Side-chain swaps in a nanobody against a HEPN domain protein

The target was a HEPN domain-containing protein from Nitrososphaerota.

Target sequence, possibly a single domain of the protein: MAEAHENGYSIHFAHYAGKLEQHLRKNGISCHDADLIIEESSVLYFEKLYSSGSKISKLLKRYDPAQIFAESATKAIERHLPEAKDTFGSYSEIANCIK

Starting nanobody, numbered sequentially along the chain: EVQLVESGGGLVQAGGSLRLFCAASGFTSDRSFDAWLRQAPGKRREWVALIFDEEFLFYAKSVKDRFTISRDNAKNTVSLQMNSLKPEDTAIYFCAKIEFDEGRPSYSWGQGTQVTVSS

Every structure and binding outcome described here was predicted by computation, and none was measured.

The first step swapped the binder's Phe33 to Ile and Ile98 to Tyr, and predicted binding deteriorated. Phe33, in CDR1, had rested against target Phe46 and Glu47, and Ile98, in CDR3, against target Val43. The variant could not be placed reliably, so lost aromatic surface at 33 and crowding at 98 were only possible explanations. The starting design remained the current lead.

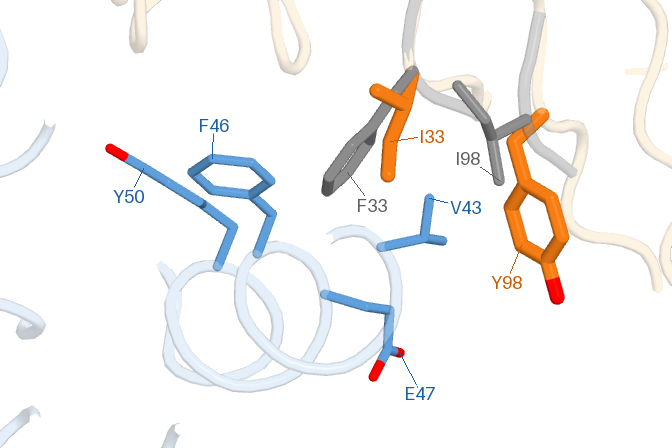
Phe33 to Ile and Ile98 to Tyr overlaid on the earlier pose, with old side chains gray, new ones orange, and target Val43, Phe46, Glu47 and Tyr50 blue. In every panel, a dashed line is a polar contact in that particular model; the description keeps to bonds found in a majority of the models.

As a result of the second step, Phe56 to Val and Phe100 to Arg, the binder's predicted affinity decreased. Phe56 had no stable partner, but Phe100 had covered target Val43 and Glu47. Arginine might in principle pair with that glutamate, yet no dependable complex emerged, perhaps because a charge was poorly suited to the neighboring valine.

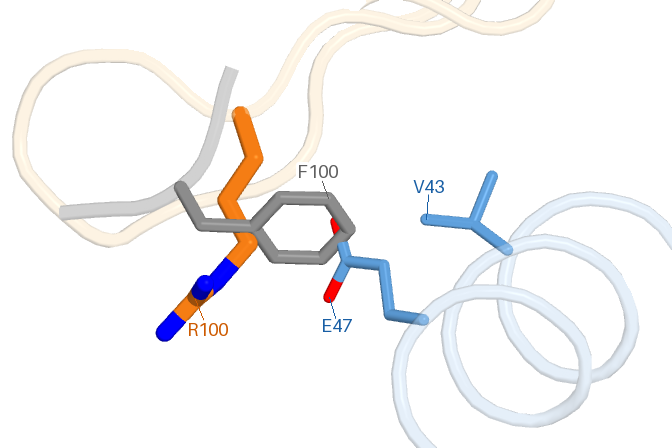
Phe100 to Arg beside target Val43 and Glu47.

Against the current lead, the third step, Leu57 to Ile and Tyr107 to Trp, likely lost on predicted binding. The binder's Leu57 had made no consistent contact, while Tyr107 had grazed target Glu39, Glu40 and Val43. The larger tryptophan may have fitted that helix badly, although the variant's position was too uncertain to tell.

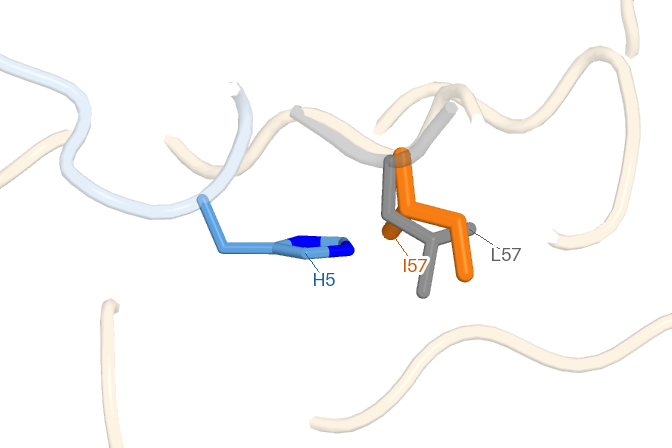
Leu57 to Ile overlaid on the earlier pose, with target His5.

The fourth step, Phe52 to Arg and Leu57 to Ile, was predicted to strengthen binding. In the binder's CDR2, Phe52 had leaned on target Tyr50. Arginine kept that contact and added a salt bridge to target Glu47, as a long side chain with a positive tip can. Position 57 still had no steady partner, which made the bridge the more tempting explanation, though the swaps were not separated.

The binder also shifted, gaining hydrogen bonds from Trp47 to target Ser42 and from Asp53 to target Tyr50, and bringing Phe56 against target Leu49. Both swaps passed into the current lead.

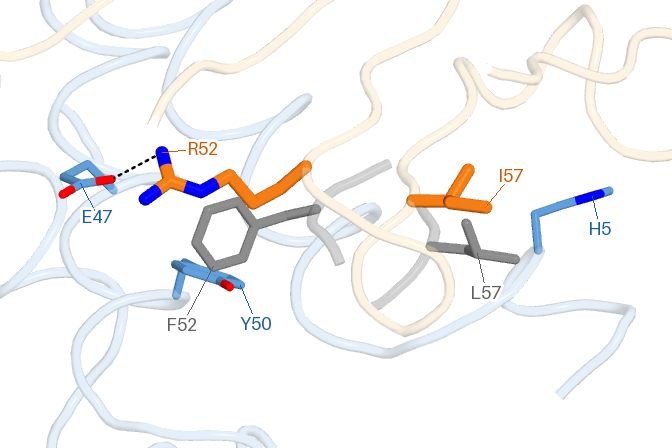
Leu57 to Ile and Phe52 to Arg, with target His5, Glu47 and Tyr50.

In the fifth step, the effect of Arg52 to Thr and Ile57 to Met on modelled binding was a large reduction. The binder's Arg52 had engaged target Glu47 and Tyr50, whereas Ile57 had no regular contact. No reliable pose was found, but a short, neutral threonine could not have supplied the salt bridge. Both swaps were dropped.

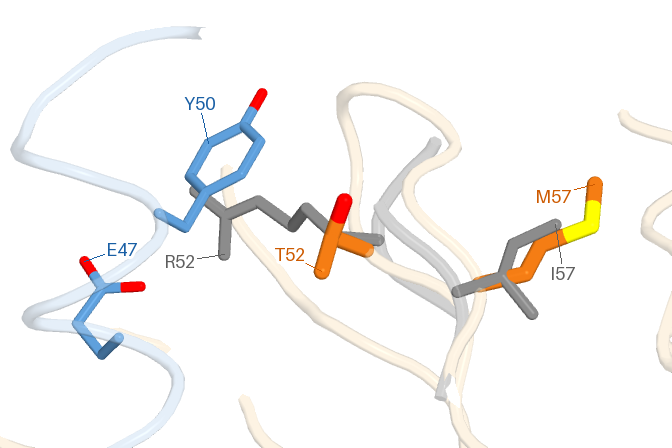
Arg52 to Thr and Ile57 to Met laid onto the earlier pose near target Glu47 and Tyr50.

After the sixth step, Tyr59 to Thr and Phe100 to His, predicted binding deteriorated sharply. The binder's Phe100 had lain across target Val43 and Glu47, and histidine, like arginine before it, may have been too polar there. Tyr59 had no lasting target contact but could have supported the fold. Without a trustworthy complex, the cause stayed open.

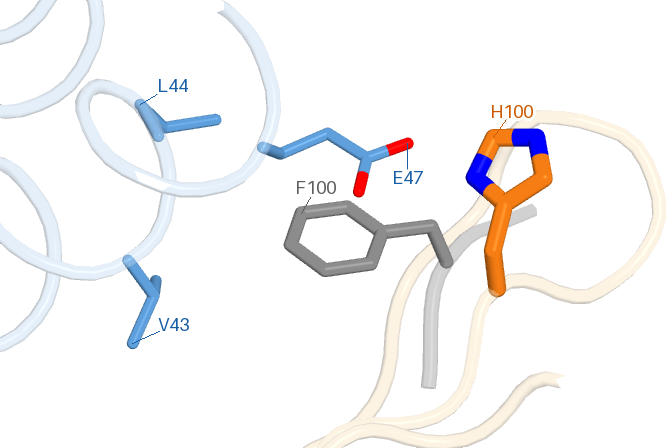
Phe100 to His superimposed on the earlier pose, with target Val43, Leu44 and Glu47.

With Ile98 to Val and Gly103 to Leu in the seventh step, computed affinity fell steeply. In the binder's CDR3, Ile98 had pressed on target Val43 and Gly103 had just reached target Leu44. The variant had no well-defined placement. Shortening residue 98 may have loosened the packing, or replacing glycine may have denied the loop a backbone shape it needed.

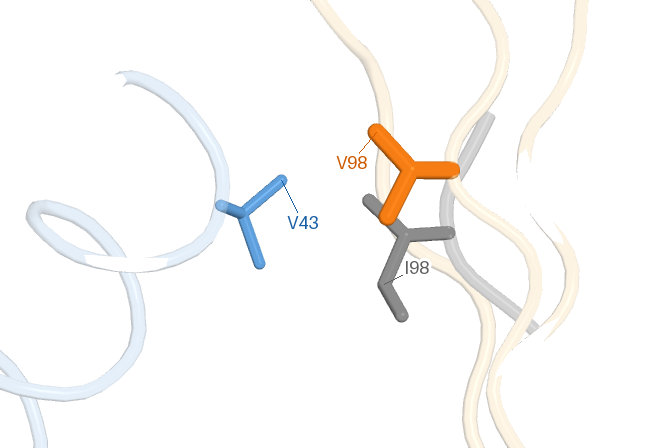
Ile98 to Val next to target Val43.

The eighth step, Phe56 to Leu and Tyr107 to Leu, likely lost to the current lead on predicted binding, and by a wide margin. By now the binder's Phe56 lay against target Phe46, Leu49 and Tyr50, while Tyr107 touched target Val43 and Glu40 and hydrogen-bonded to the latter. Leucine is hydrophobic but lacks a broad ring face, which may have mattered at either site. The new contacts could not be established.

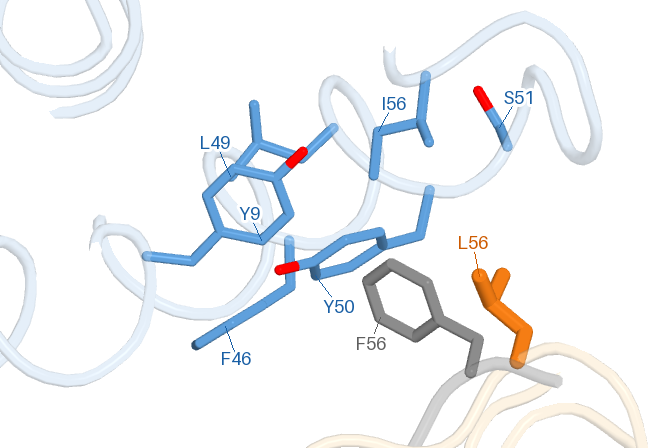
Phe56 to Leu among target residues including Tyr9, Phe46, Leu49 and Tyr50.

In the ninth step, Arg52 to Lys and Arg104 to Ile were predicted to strengthen binding. The binder's Lys52 preserved both the salt bridge to target Glu47 and the contact with target Tyr50. Arg104 had held a positive charge close to target Arg79, whereas the neutral isoleucine only brushed it. Relief of that repulsion was a plausible reason for the gain, which came despite a lost backbone hydrogen bond between binder Pro105 and target Arg79. The current lead took both swaps.

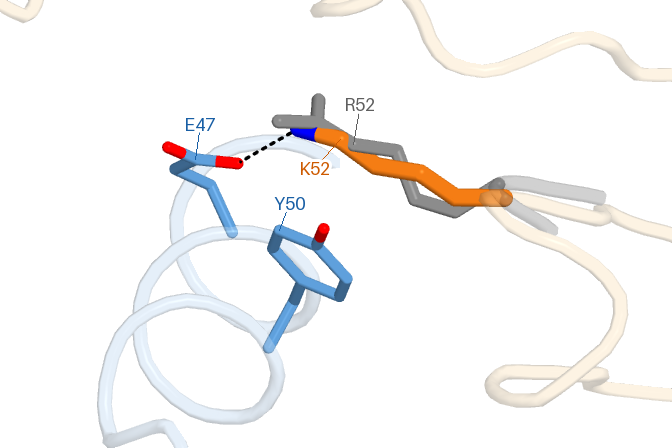
Arg52 to Lys beside target Glu47 and Tyr50.

The effect of the tenth step, Phe100 to Val and Tyr107 to Phe, was an improvement in predicted binding. The binder's Val100 gave up target Val43 but stayed against target Glu47. Phe107, lacking the hydroxyl, lost the hydrogen bond to target Glu40 but lay along target Glu39, Glu40 and Val43, and binder Trp109 gained contact with target Glu39. Glutamates have nonpolar stems, and covering them may have been worth more than an exposed hydrogen bond. This variant became the current lead.

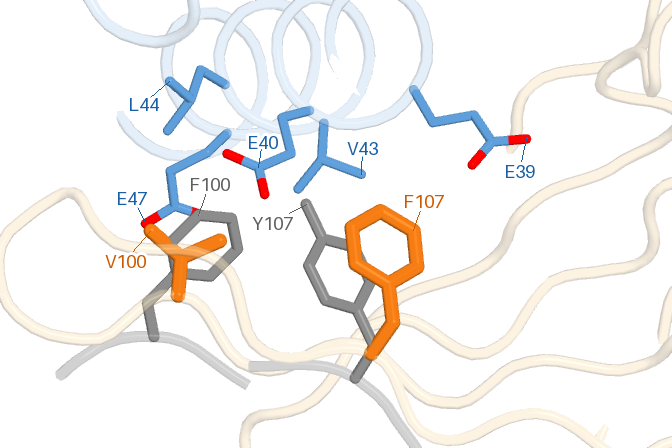
Tyr107 to Phe and Phe100 to Val, with target Glu39, Glu40, Val43, Leu44 and Glu47.

Modelled binding deteriorated after the eleventh step, Glu55 to Asp and Phe107 to Trp. The binder's shorter Asp55 lost a faint touch on target Ala2 and Glu3, and Trp107 kept target Glu39 and Val43 but left Glu40. Elsewhere, binder Arg44 gained a salt bridge to target Asp35, while Lys52 lost its bridge to target Glu47, possibly a poor exchange. Neither swap was kept.

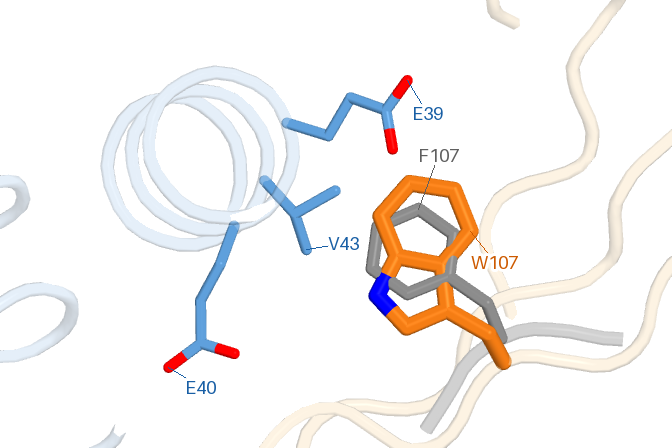
Phe107 to Trp alongside target Glu39, Glu40 and Val43.

As a result of the twelfth step, Glu55 to Asp and Val100 to Ile, expected affinity decreased. The binder's Ile100 reached target Val43 and Leu44 as well as Glu47, while Asp55 retained only a glancing contact with target Ala2. However, binder Trp47 parted from target Phe46, and the Lys52 salt bridge broke again. Those losses may have outweighed the extra local packing.

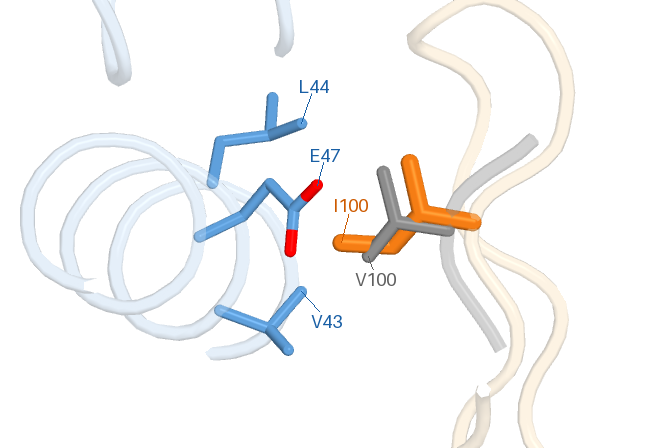
Val100 to Ile with target Val43, Leu44 and Glu47.

Against the current lead, the thirteenth step, Glu54 to Asp and Val100 to Ile, likely tied on predicted binding. The binder's Asp54 lost a marginal contact with target Met1 and Ala2, and Ile100 again added target Val43 and Leu44. This time the Lys52 bridge survived, suggesting that Asp55 had been the liability in the previous step. The current lead was unchanged.

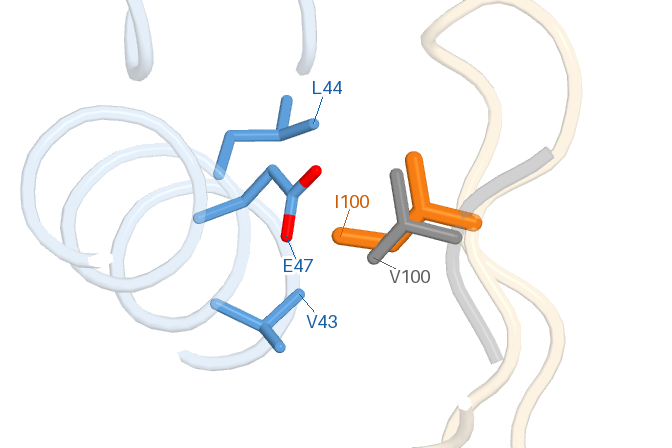
Val100 to Ile near target Val43, Leu44 and Glu47.

The fourteenth step, Phe33 to Tyr and Glu55 to Asp, was predicted to weaken binding. The binder's Phe33 had nestled against target Phe46, Glu47 and Tyr50. Tyrosine hydrogen-bonded to that glutamate but left both aromatic rings, and Asp55 held no steady contact. Binder Trp47 again lost target Phe46, and the Lys52 bridge vanished, as in every Asp55 variant, so the tyrosine could not be blamed alone.

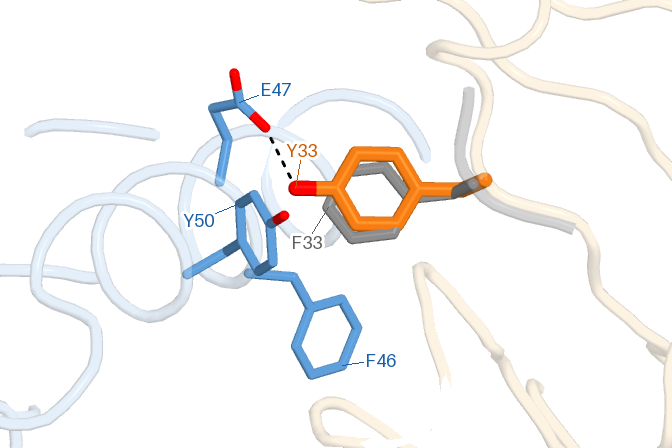
Phe33 to Tyr beside target Phe46, Glu47 and Tyr50.

In the fifteenth step, the computed effect of Phe58 to Leu and Val100 to Leu was a large reduction in binding. The binder's Phe58 had spanned target Ser10, Phe13 and Phe46, and Val100 had met target Glu47. The variant found no convincing pose. Removing a ring from that aromatic cluster was a plausible cause, although leucine's different branching at 100 could also have contributed.

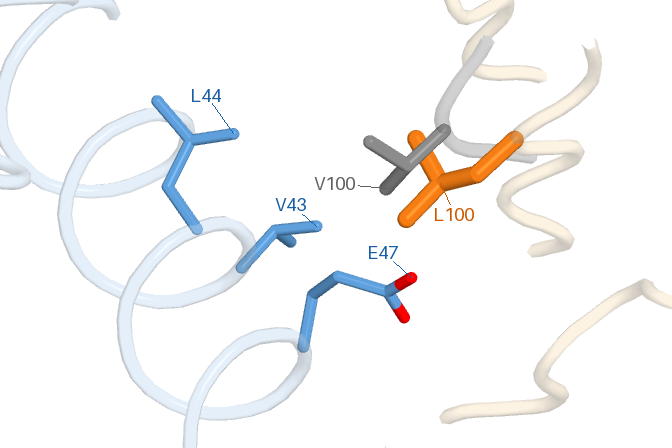
Val100 to Leu overlaid on the earlier pose, with target Val43, Leu44 and Glu47.

After the sixteenth step, Gly103 to Ala and Ile104 to Arg, predicted binding deteriorated greatly. In the current lead, Gly103 skimmed target Leu44 and Ile104 rested on target Arg79. The variant's contacts were unresolved, but arginine may have restored the charge repulsion. Both variants that replaced Gly103 fared very poorly, hinting that the loop needed glycine, though each carried another swap.

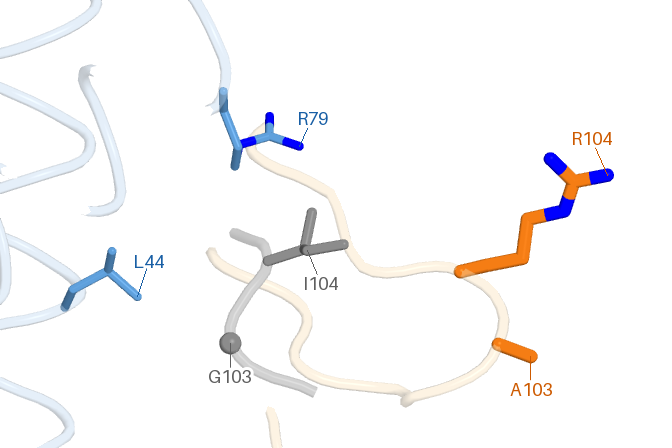
Gly103 to Ala and Ile104 to Arg laid onto the earlier pose, with target Leu44 and Arg79.

With Phe33 to Tyr and Glu54 to Phe in the seventeenth step, modelled affinity decreased. The binder's Tyr33 kept target Glu47 but again lost Phe46 and Tyr50, and Phe54 gave up the light touch on target Met1 and Ala2. Binder Leu37, Phe56 and Ile57 gained contacts with target Glu39, Glu6 and Phe46, respectively. These apparently did not make up for losing the Lys52 bridge and the packing of Trp47 against target Phe46 and Asp53 against target Tyr50.

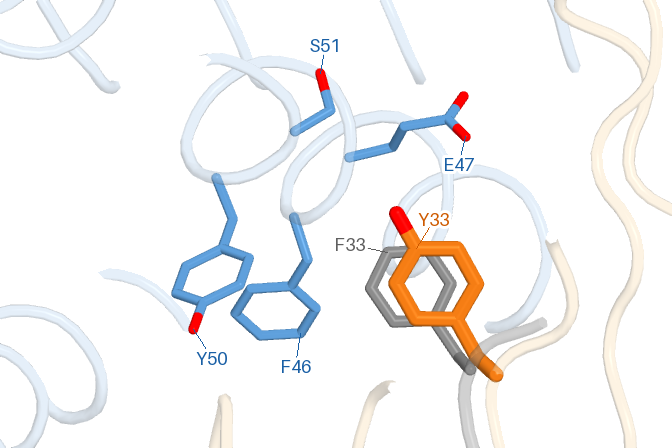
Phe33 to Tyr with target Phe46, Glu47, Tyr50 and Ser51.

The eighteenth step, Lys52 to Arg and Phe58 to Trp, likely lost heavily to the current lead on predicted binding. The binder's Arg52 stayed on target Tyr50 but made no bridge to Glu47. Trp58 touched target Ser10, Phe13 and Phe46 just as phenylalanine had, yet binder Trp47 lost target Phe46. The bigger ring may have crowded the cluster, but the contacts did not fully explain the size of the drop.

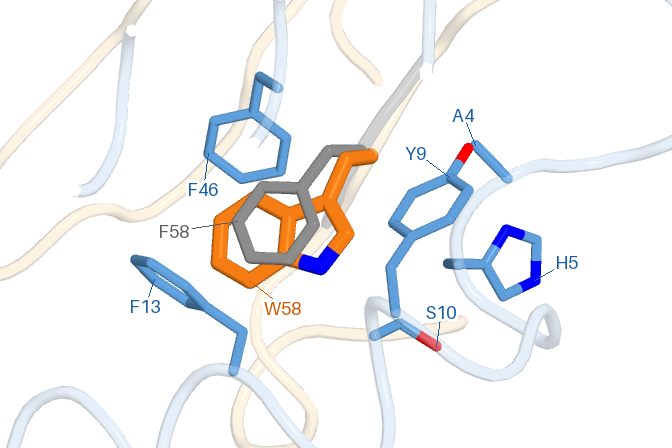
Phe58 to Trp among target residues including Tyr9, Ser10, Phe13 and Phe46.

The nineteenth step, Lys52 to Arg and Ile104 to Arg, was predicted to weaken binding. The binder's Arg52 again kept target Tyr50 without bridging to Glu47, and Arg104 took isoleucine's place against target Arg79, bringing like charges together. Binder Trp47 lost target Phe46, although Tyr59 gained a backbone hydrogen bond to target Ser10 and Lys64 met target Asn7. Arg52 had formed the bridge in the fourth step, so its fit seemed to depend on the surrounding residues. Neither swap was kept.

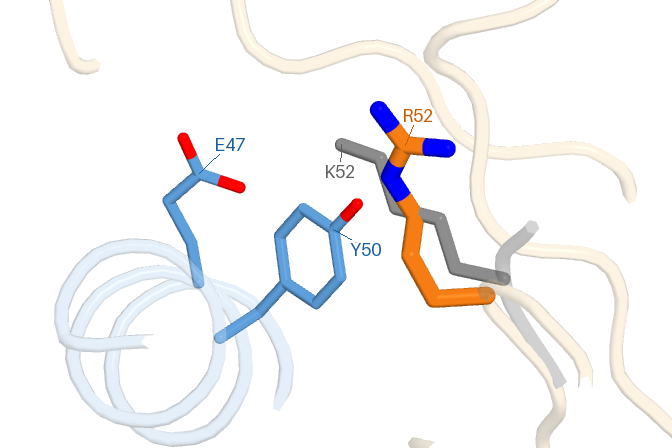
Lys52 to Arg near target Glu47 and Tyr50.

The best design overall came from the tenth step. It differed from the start by Phe52 to Lys, Leu57 to Ile, Phe100 to Val, Arg104 to Ile and Tyr107 to Phe. It was predicted to bind far better than the starting nanobody, with an interface modelled at moderate confidence.

Final sequence: EVQLVESGGGLVQAGGSLRLFCAASGFTSDRSFDAWLRQAPGKRREWVALIKDEEFIFYAKSVKDRFTISRDNAKNTVSLQMNSLKPEDTAIYFCAKIEVDEGIPSFSWGQGTQVTVSS

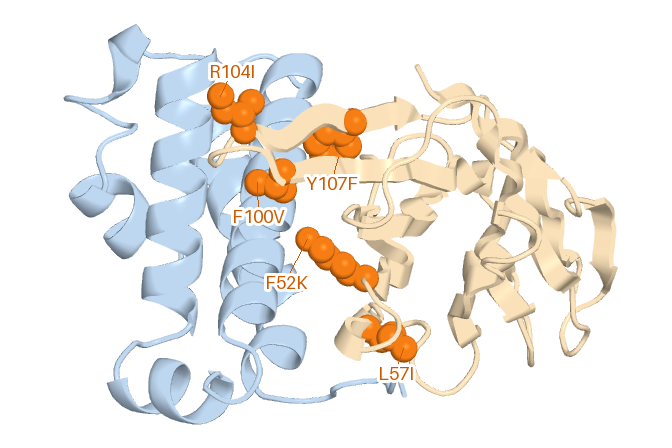
The whole final complex, with the target pale blue, the binder pale orange and the side chains that differ from the start as orange spheres.

The predictions favored a binder that covered the target's helical surface from Glu39 to Tyr50 with nonpolar side chains and met its acidic residues with positive ones. Binder Phe33, Trp47, Leu50, Phe56 and Phe58 surrounded target Phe46, while Ile98, Pro105 and Phe107 covered target Val43. Salt bridges joined binder Arg44 to target Glu21, Arg45 to target Glu39 and Lys52 to target Glu47. Hydrogen bonds linked binder Trp47 to target Ser42 and Asp53 to target Tyr50. The preferred combination had lysine at binder position 52, valine or isoleucine at 100, a neutral isoleucine at 104 and phenylalanine at 107.

Because the swaps came in pairs, advice on any one position remained an inference. With that limit, the predictions argued against a positive charge facing target Arg79, a polar residue at binder position 100, tryptophan at 58 or 107, and leucine in place of the binder's interface rings. They also favored leaving binder Phe33, Glu55, Ile98 and Gly103 alone, and avoiding new contacts that came at the expense of the salt bridge to target Glu47 or the aromatic packing around target Phe46.